Biochemist: The target is a cytoplasmic protein from Stappiaceae: MNPDAVVAAHKLSTRQRQRYQNDTQVGCFYCEAVFLAKEIEEWCNEIGEREVTAMCPRCGIDSVISIQEVAELGVSGEEFPKLLKAMSRRWFRQ

The starting minibinder is: QNLEFKKMSDKELVENYSLLDRVLILMRPAIAAAEEDGDWEDLISRVKFNLKRVSKMSDKEKAEYIKMALETLAELYKAQN

Predicted starting complex, target first:
Amino acid sequence: MNPDAVVAAHKLSTRQRQRYQNDTQVGCFYCEAVFLAKEIEEWCNEIGEREVTAMCPRCGIDSVISIQEVAELGVSGEEFPKLLKAMSRRWFRQ
Amino acid sequence: QNLEFKKMSDKELVENYSLLDRVLILMRPAIAAAEEDGDWEDLISRVKFNLKRVSKMSDKEKAEYIKMALETLAELYKAQN
């Protein structure tokens, strides 16, 4: 996985609420689960903005990114699980 | 850091491990972002939010959160060795 894509995708993991729709396909780069944005039940506050950053409904970590947005970085839907794993390795694993 | 925490009861985990330290381990990507772009106020806001959220959890849920953080720390330590 291109390390530039890993860093760029991480920047998409905040303030997502207005960018997501219920059927937006998303994944968590802590636990690597893939799900629909409508499954998100909690949203973390950011400075000056309340309830805008997604919390993973499976593990509770605020590490969610969307397939559609990373496609603009050149990551295909087939590559999305590999991106999640690469991101997980970057910050949470070896 | 040893893996004995995997054998601990929920009560033992909650009694022996600070939630703040666990939040900071699991916020590593946000810390890295703050180091890069200087947005420390956003980081502090998210840490406070996560600490408040975890502090309201049941002992079972807190224990699972603690185990997640300790497993993450153990993985990071293995990468150094």
């Amino acid at each position: 996985m291109n390390p530039d894509a890993v860093v760029a995708a991480h920047k998409l993991s905040t303030r997502q609420r207005q960018r997501y729709q219920n059927d937006t396909q998303v994944g968590c780069f802590y636990c690597e689960a893939v799900f629909l944005a409508k499954e998100i039940e909690e949203w973390c506050n950011e400075i000056g903005e309340r309830e805008v950053t997604a919390m993973c409904p499976r593990c509770g970590i605020d590490s969610v990114i969307s397939i559609q947005e990373v496609a603009e970085l050149g990551v295909s839907g087939e590559e999305f699980p590999k991106l999640l794993k690469a991101m997980s390795r970057r910050w949470f694993r070896q | 850091q040893n893996l004995e925490f995997k054998k601990m009861s929920d009560k033992e985990l909650v009694e022996n491990y600070s939630l703040l330290d666990r939040v900071l381990i699991l916020m590593r990507p946000a810390i890295a972002a703050a180091e890069e772009d200087g947005d420390w106020e956003d980081l502090i806001s998210r840490v406070k939010f996560n600490l408040k959220r975890v502090s309201k959890m049941s002992d079972k849920e807190k224990a699972e959160y603690i185990k997640m953080a300790l497993e993450t720390l153990a993985e990071l330590y293995k990468a150094q060795n």

Where do they meet?

Structural biologist: Binder helices 2 and 4 cover target Y30, I61, W91 and F92, while helix 3 lies against loops carrying C44, M55 and the acidic E42, E46 and D62. All structures and outcomes here are computed, not measured. Each candidate is compared with the best design so far, the reference.

Biochemist: Binder V14 has no steady target contact, while M68 rests against target Y30 and I61. Would V14->I with M68->K help or hurt?

Structural biologist: Hurt badly, the prediction says, and no reliable binding pose emerges. Lysine's charge may suit that hydrophobic patch poorly, though neither swap is isolated.

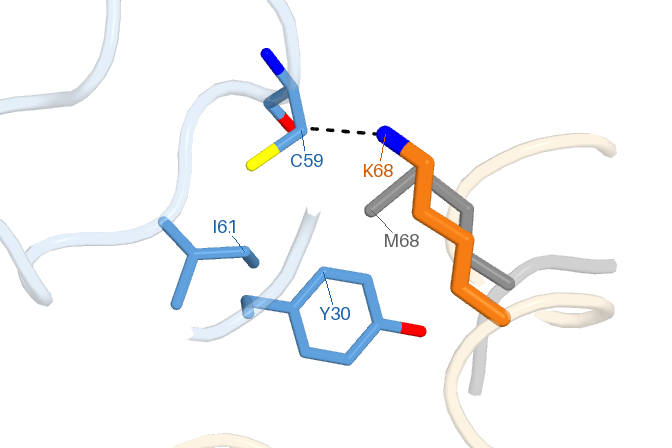
M68->K near target Y30, C59 and I61, with the old side chain gray, the new orange and target residues blue. Here and below, any dashes link polar atoms that lie close in one sampled model; some don't hold up in repeat predictions, and the text doesn't count them.

Biochemist: Binder F49 nestles among target W43, C44, N45 and M55. What does F49->H do to affinity?

Structural biologist: Predicted affinity falls sharply, with no convincing pose. Histidine, smaller and more polar, probably covers this surface poorly.

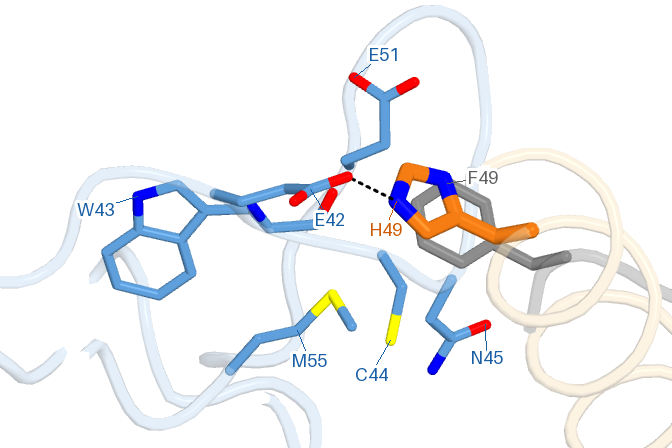
F49->H beside target W43, C44, N45 and M55.

Biochemist: Binder L26 touches target Y30 and I61, L76 touches F92, and A79 touches Q94. Does the candidate with L26->I, L76->Q and A79->G bind less or more avidly?

Structural biologist: Far less avidly, as modelled, and its placement is uncertain. Branched isoleucine and flexible glycine could each unsettle a helix, but the blame can't be apportioned.

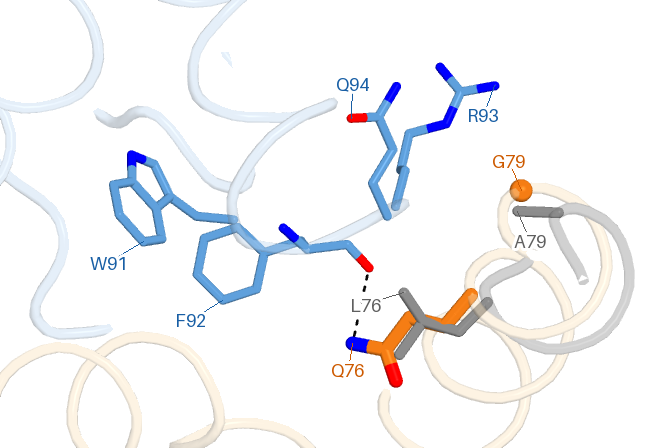
L76->Q and A79->G near target F92 and Q94.

Biochemist: Binder A33, on helix 2, only grazes target H10. Would A33->L help or hurt?

Structural biologist: Help, by the prediction. Leucine lies against target H10 and K11, and binder E36 gains a salt bridge to K11. The longer side chain apparently fills space alanine leaves open. This becomes the reference.

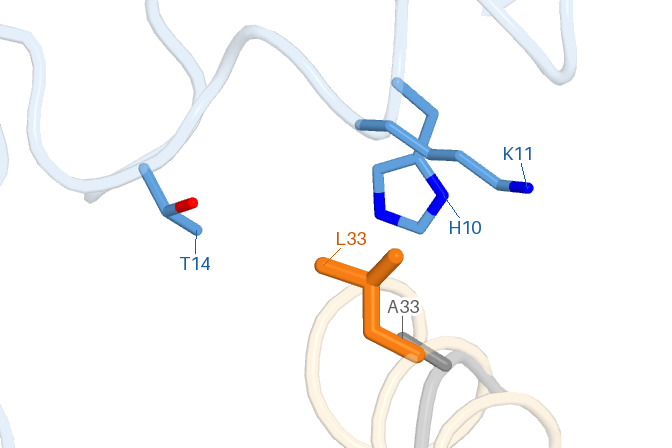
A33->L near target H10, K11 and T14.

Biochemist: What does V14->L, away from the interface on helix 1, do to affinity?

Structural biologist: Nothing meaningful; computed affinity holds steady. Leucine makes no lasting contact either, although binder T72 now leans on target Y30. The reference stays.

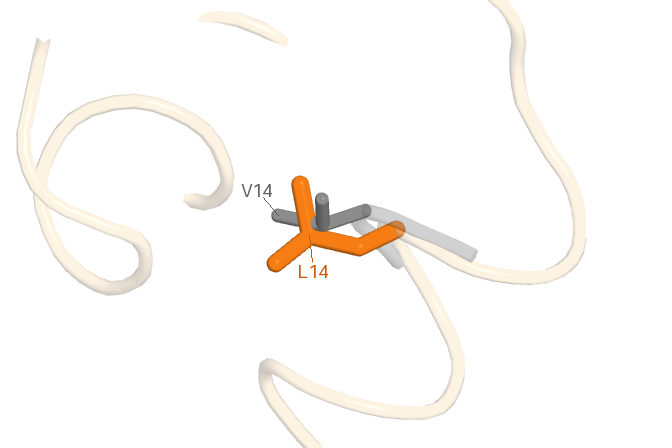
V14->L, with no target residue close enough to draw.

Biochemist: Binder N50, on helix 3, hydrogen-bonds to target D62. Is binding weaker or stronger with N50->M?

Structural biologist: It is predicted to be much weaker, without a dependable pose. Methionine cannot donate that hydrogen bond, which is the likely cost.

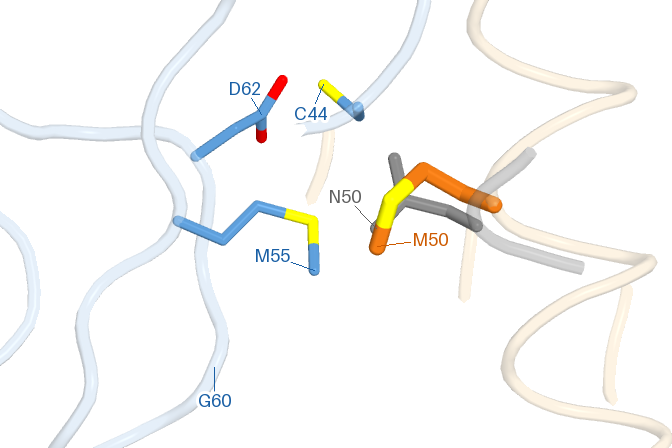
N50->M near target C44 and D62.

Biochemist: Would combining V14->L, F49->Y and L76->Q help or hurt? The first is off the interface, F49 covers the patch around target M55, and L76 meets target F92.

Structural biologist: Help, in the model. Tyrosine hydrogen-bonds to target E42 and the W43 backbone, still touching C44 and M55. Glutamine bonds to the target's F92 backbone and lies along F92 and R93. Binder A32 gains contact with target W91, while binder R28 and R53 lose hydrogen bonds to the target backbone. The new polar contacts may explain the gain, but no single swap can claim it. All three carry forward.

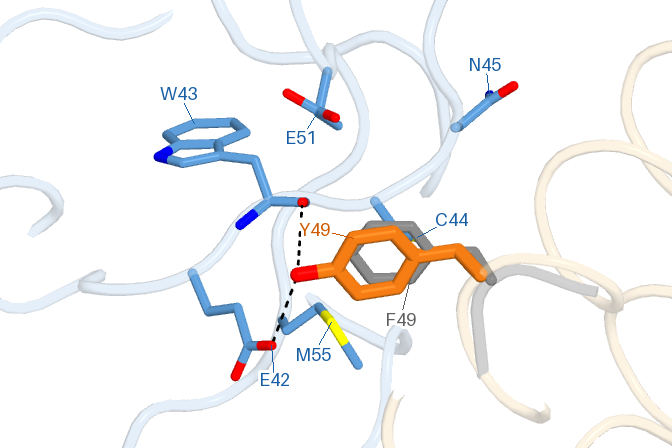
F49->Y near target E42, W43, C44 and M55.

Biochemist: Binder S45 hydrogen-bonds to target N45, Y49 to E42, and M68 lies on target Y30 and I61. What do S45->L, Y49->E and M68->K do to affinity?

Structural biologist: They lower it greatly in the prediction, leaving no trustworthy pose. Plausible causes include losing serine's hydroxyl, replacing a ring with an acid near target E42, and putting charge on a hydrophobic patch.

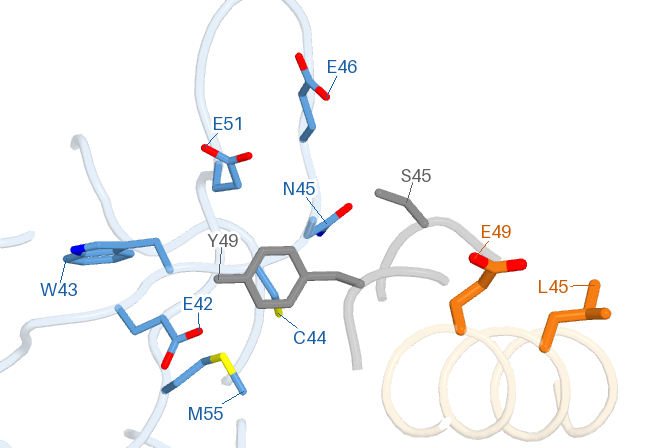
Y49->E and S45->L, laid onto the earlier design's pose, near target E42, N45 and M55.

Biochemist: Binder M27, on helix 2, just brushes target D62. Does the M27->K candidate bind less or more avidly?

Structural biologist: Much less avidly, as computed. Lysine forms a salt bridge with target D62, but binder N50 loses its hydrogen bond there. The new partner may displace a more useful one.

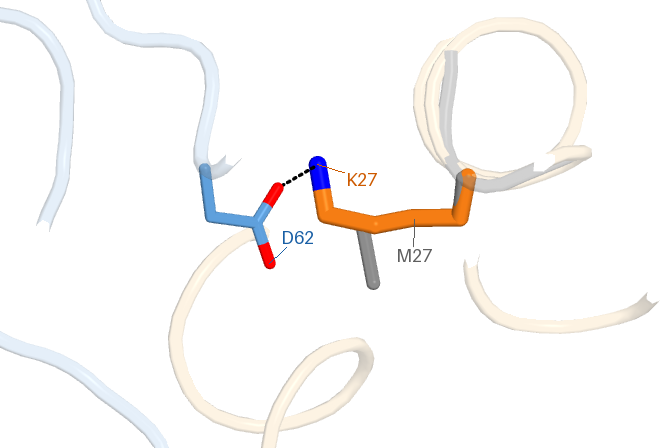
M27->K beside target D62.

Biochemist: Binder L33 contacts target H10 and K11, E75 contacts R93, and A79 contacts Q94. Would L33->D, E75->Q and A79->T help or hurt?

Structural biologist: They are expected to hurt severely, and no clear pose appears. Aspartate might complement target K11's charge, but it probably sacrifices leucine's packing and favors helices less. The other swaps could contribute too.

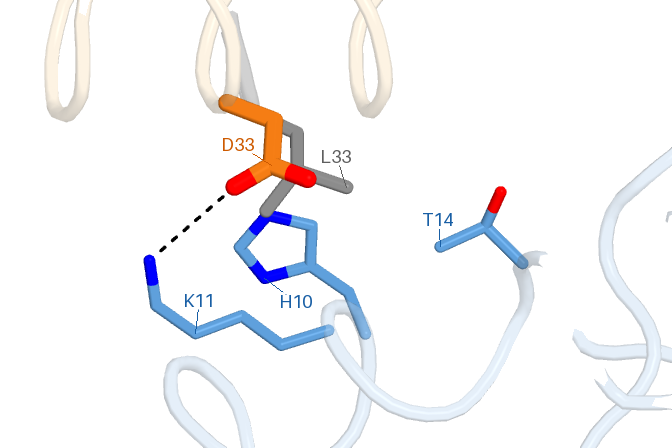
L33->D near target H10, K11 and T14.

Biochemist: Neither binder Y17, in a loop, nor D37, on helix 2, holds a target contact. What do Y17->F and D37->Y do to affinity?

Structural biologist: Predicted affinity hardly moves. Binder Y37 reaches target K11 and L33 reaches T14, but binder P29 slips off target H10 and F29. Gains and losses may cancel, and neither swap is kept.

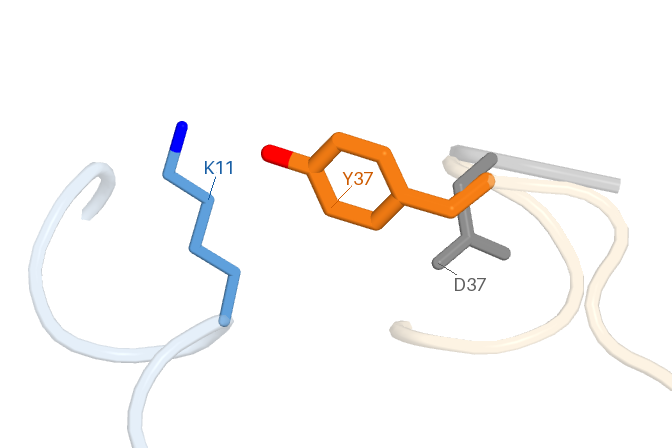
D37->Y beside target K11.

Biochemist: Take binder N50 again, hydrogen-bonded to target D62. Is binding looser or tighter with N50->R?

Structural biologist: Far looser, by the prediction. Arginine makes a salt bridge to target D62 and bonds to the G60 backbone, yet binder P29 loses target H10 and F29, and A32 loses W91. Accommodating the long side chain may shift helix 2.

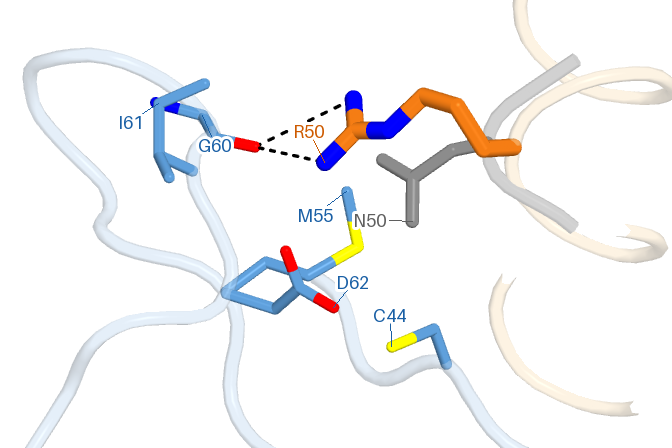
N50->R near target G60 and D62.

Biochemist: On helix 3, binder I44 has no stable target contact, while Y49 bonds to target E42 and W43. Would I44->E with Y49->F help or hurt?

Structural biologist: Help, as modelled. Phenylalanine gives up those hydrogen bonds and sits against target C44, N45 and M55. Glutamate stays off the interface, while binder E41 gains contact with target I47. The ring seems to matter more than the hydroxyl, though the contacts don't clearly explain the gain. Both swaps enter the reference.

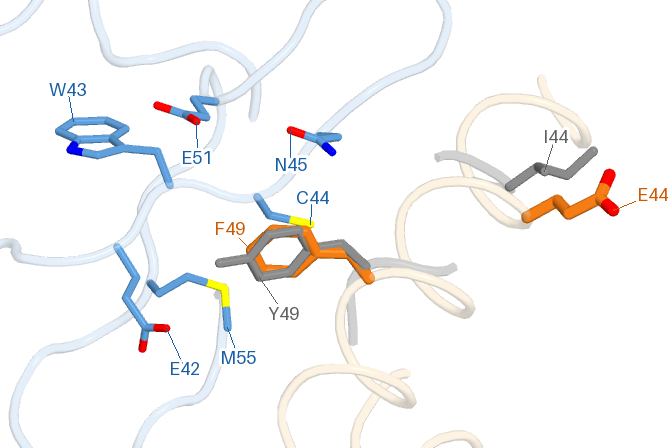
Y49->F and I44->E, with target E42, C44, N45 and M55.

Biochemist: Binder L26 rests on target Y30 and I61. What does L26->N do to affinity?

Structural biologist: Modelled affinity drops steeply, and the binder has no assured placement. Asparagine is close in size but polar, so this patch probably needs a hydrophobic partner.

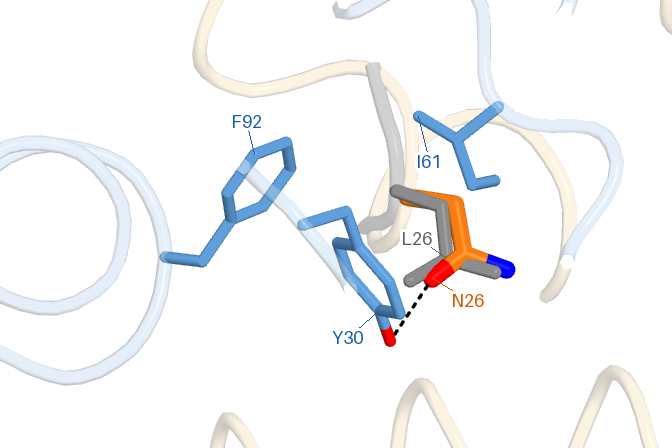
L26->N near target Y30, I61 and F92.

Biochemist: Binder F49 covers the target's M55 patch, M68 meets Y30 and I61, and E75 forms a salt bridge with target R93. Do F49->A, M68->V and E75->L make binding less or more avid?

Structural biologist: Far less avid in the prediction, with no credible pose. Two hydrophobic side chains shrink and a charge disappears, so any of the three could be responsible.

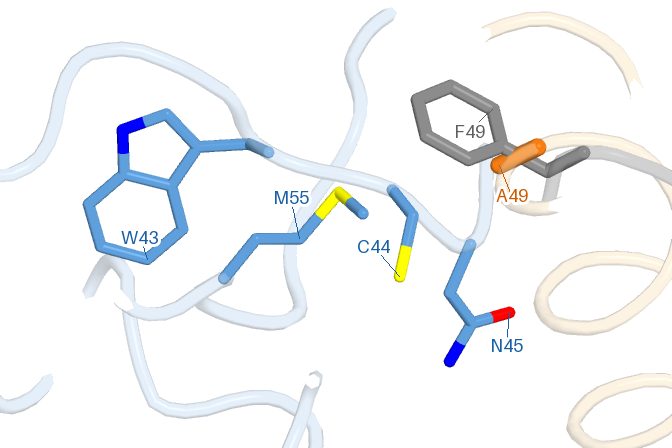
F49->A near target W43, C44, N45 and M55.

Biochemist: Binder A32 touches target W91, R46 pairs with target E46 and D62, and N50 also bonds to D62. Would A32->F, R46->N and N50->K help or hurt?

Structural biologist: Hurt greatly, as computed. Phenylalanine keeps target W91 and lysine forms a salt bridge with D62, but asparagine scarcely reaches the target, and binder E41 and S45 lose contacts. Losing arginine's network may loosen helix 3, though that swap isn't isolated.

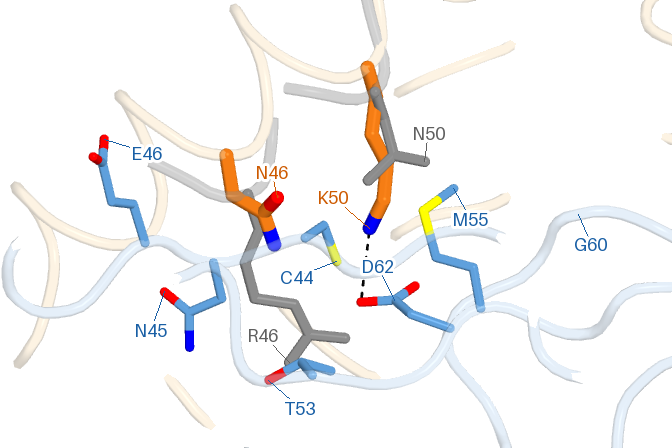
R46->N and N50->K near target C44, E46 and D62.

Biochemist: Binder P29 tucks among target H10, F29, W91 and F92, D42 pairs with target R15, and Q80 skims target Q94. What do P29->G, D42->S and Q80->E do to affinity?

Structural biologist: Expected affinity plunges, and the pose is unresolved. Removing proline's ring or aspartate's charge could explain it, but their effects can't be separated.

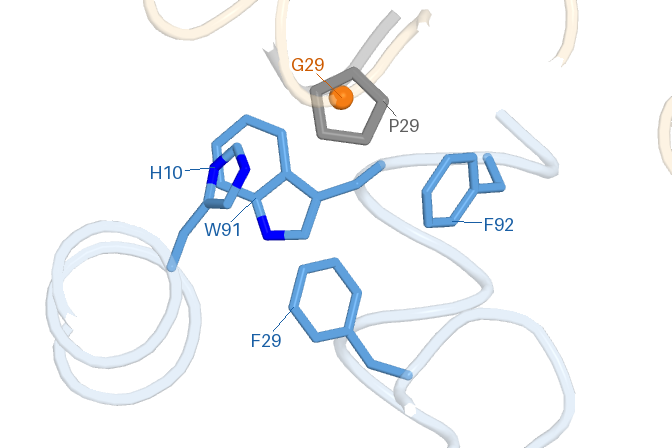
P29->G near target H10, F29, W91 and F92.

Biochemist: Which design comes out best overall?

Structural biologist: The one carrying V14->L, A33->L, I44->E and L76->Q, with position 49 back to phenylalanine. It has a confident modelled interface and is predicted to bind far better than the start: QNLEFKKMSDKELLENYSLLDRVLILMRPAIALAEEDGDWEDLESRVKFNLKRVSKMSDKEKAEYIKMALETLAEQYKAQN

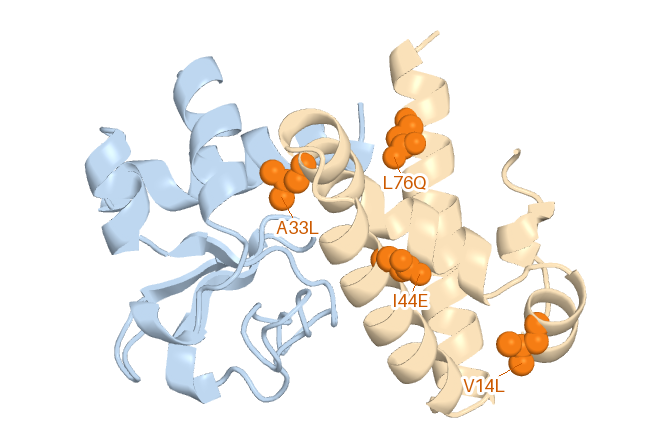
The final complex, with the target pale blue, the binder pale orange and side chains that differ from the start as orange spheres.

Biochemist: So what does this target want from a binder?

Structural biologist: The predictions favor hydrophobic leucines at binder position 26, against target Y30 and I61, and at 33, against H10 and K11. They favor phenylalanine or tyrosine at 49, over target C44 and M55, and a compact asparagine at 50, hydrogen-bonded to target D62. Combined swaps suggest, less firmly, keeping binder P29 and M68 for packing, D42, R46 and E75 for salt bridges, and Q76 for its bond to the target's F92 backbone.

They disfavor small polar replacements at binder positions 26 and 49, long side chains at 50, and a competing lysine at 27. Even beside an acidic target loop, an added salt bridge can accompany much weaker predicted binding when existing contacts are lost.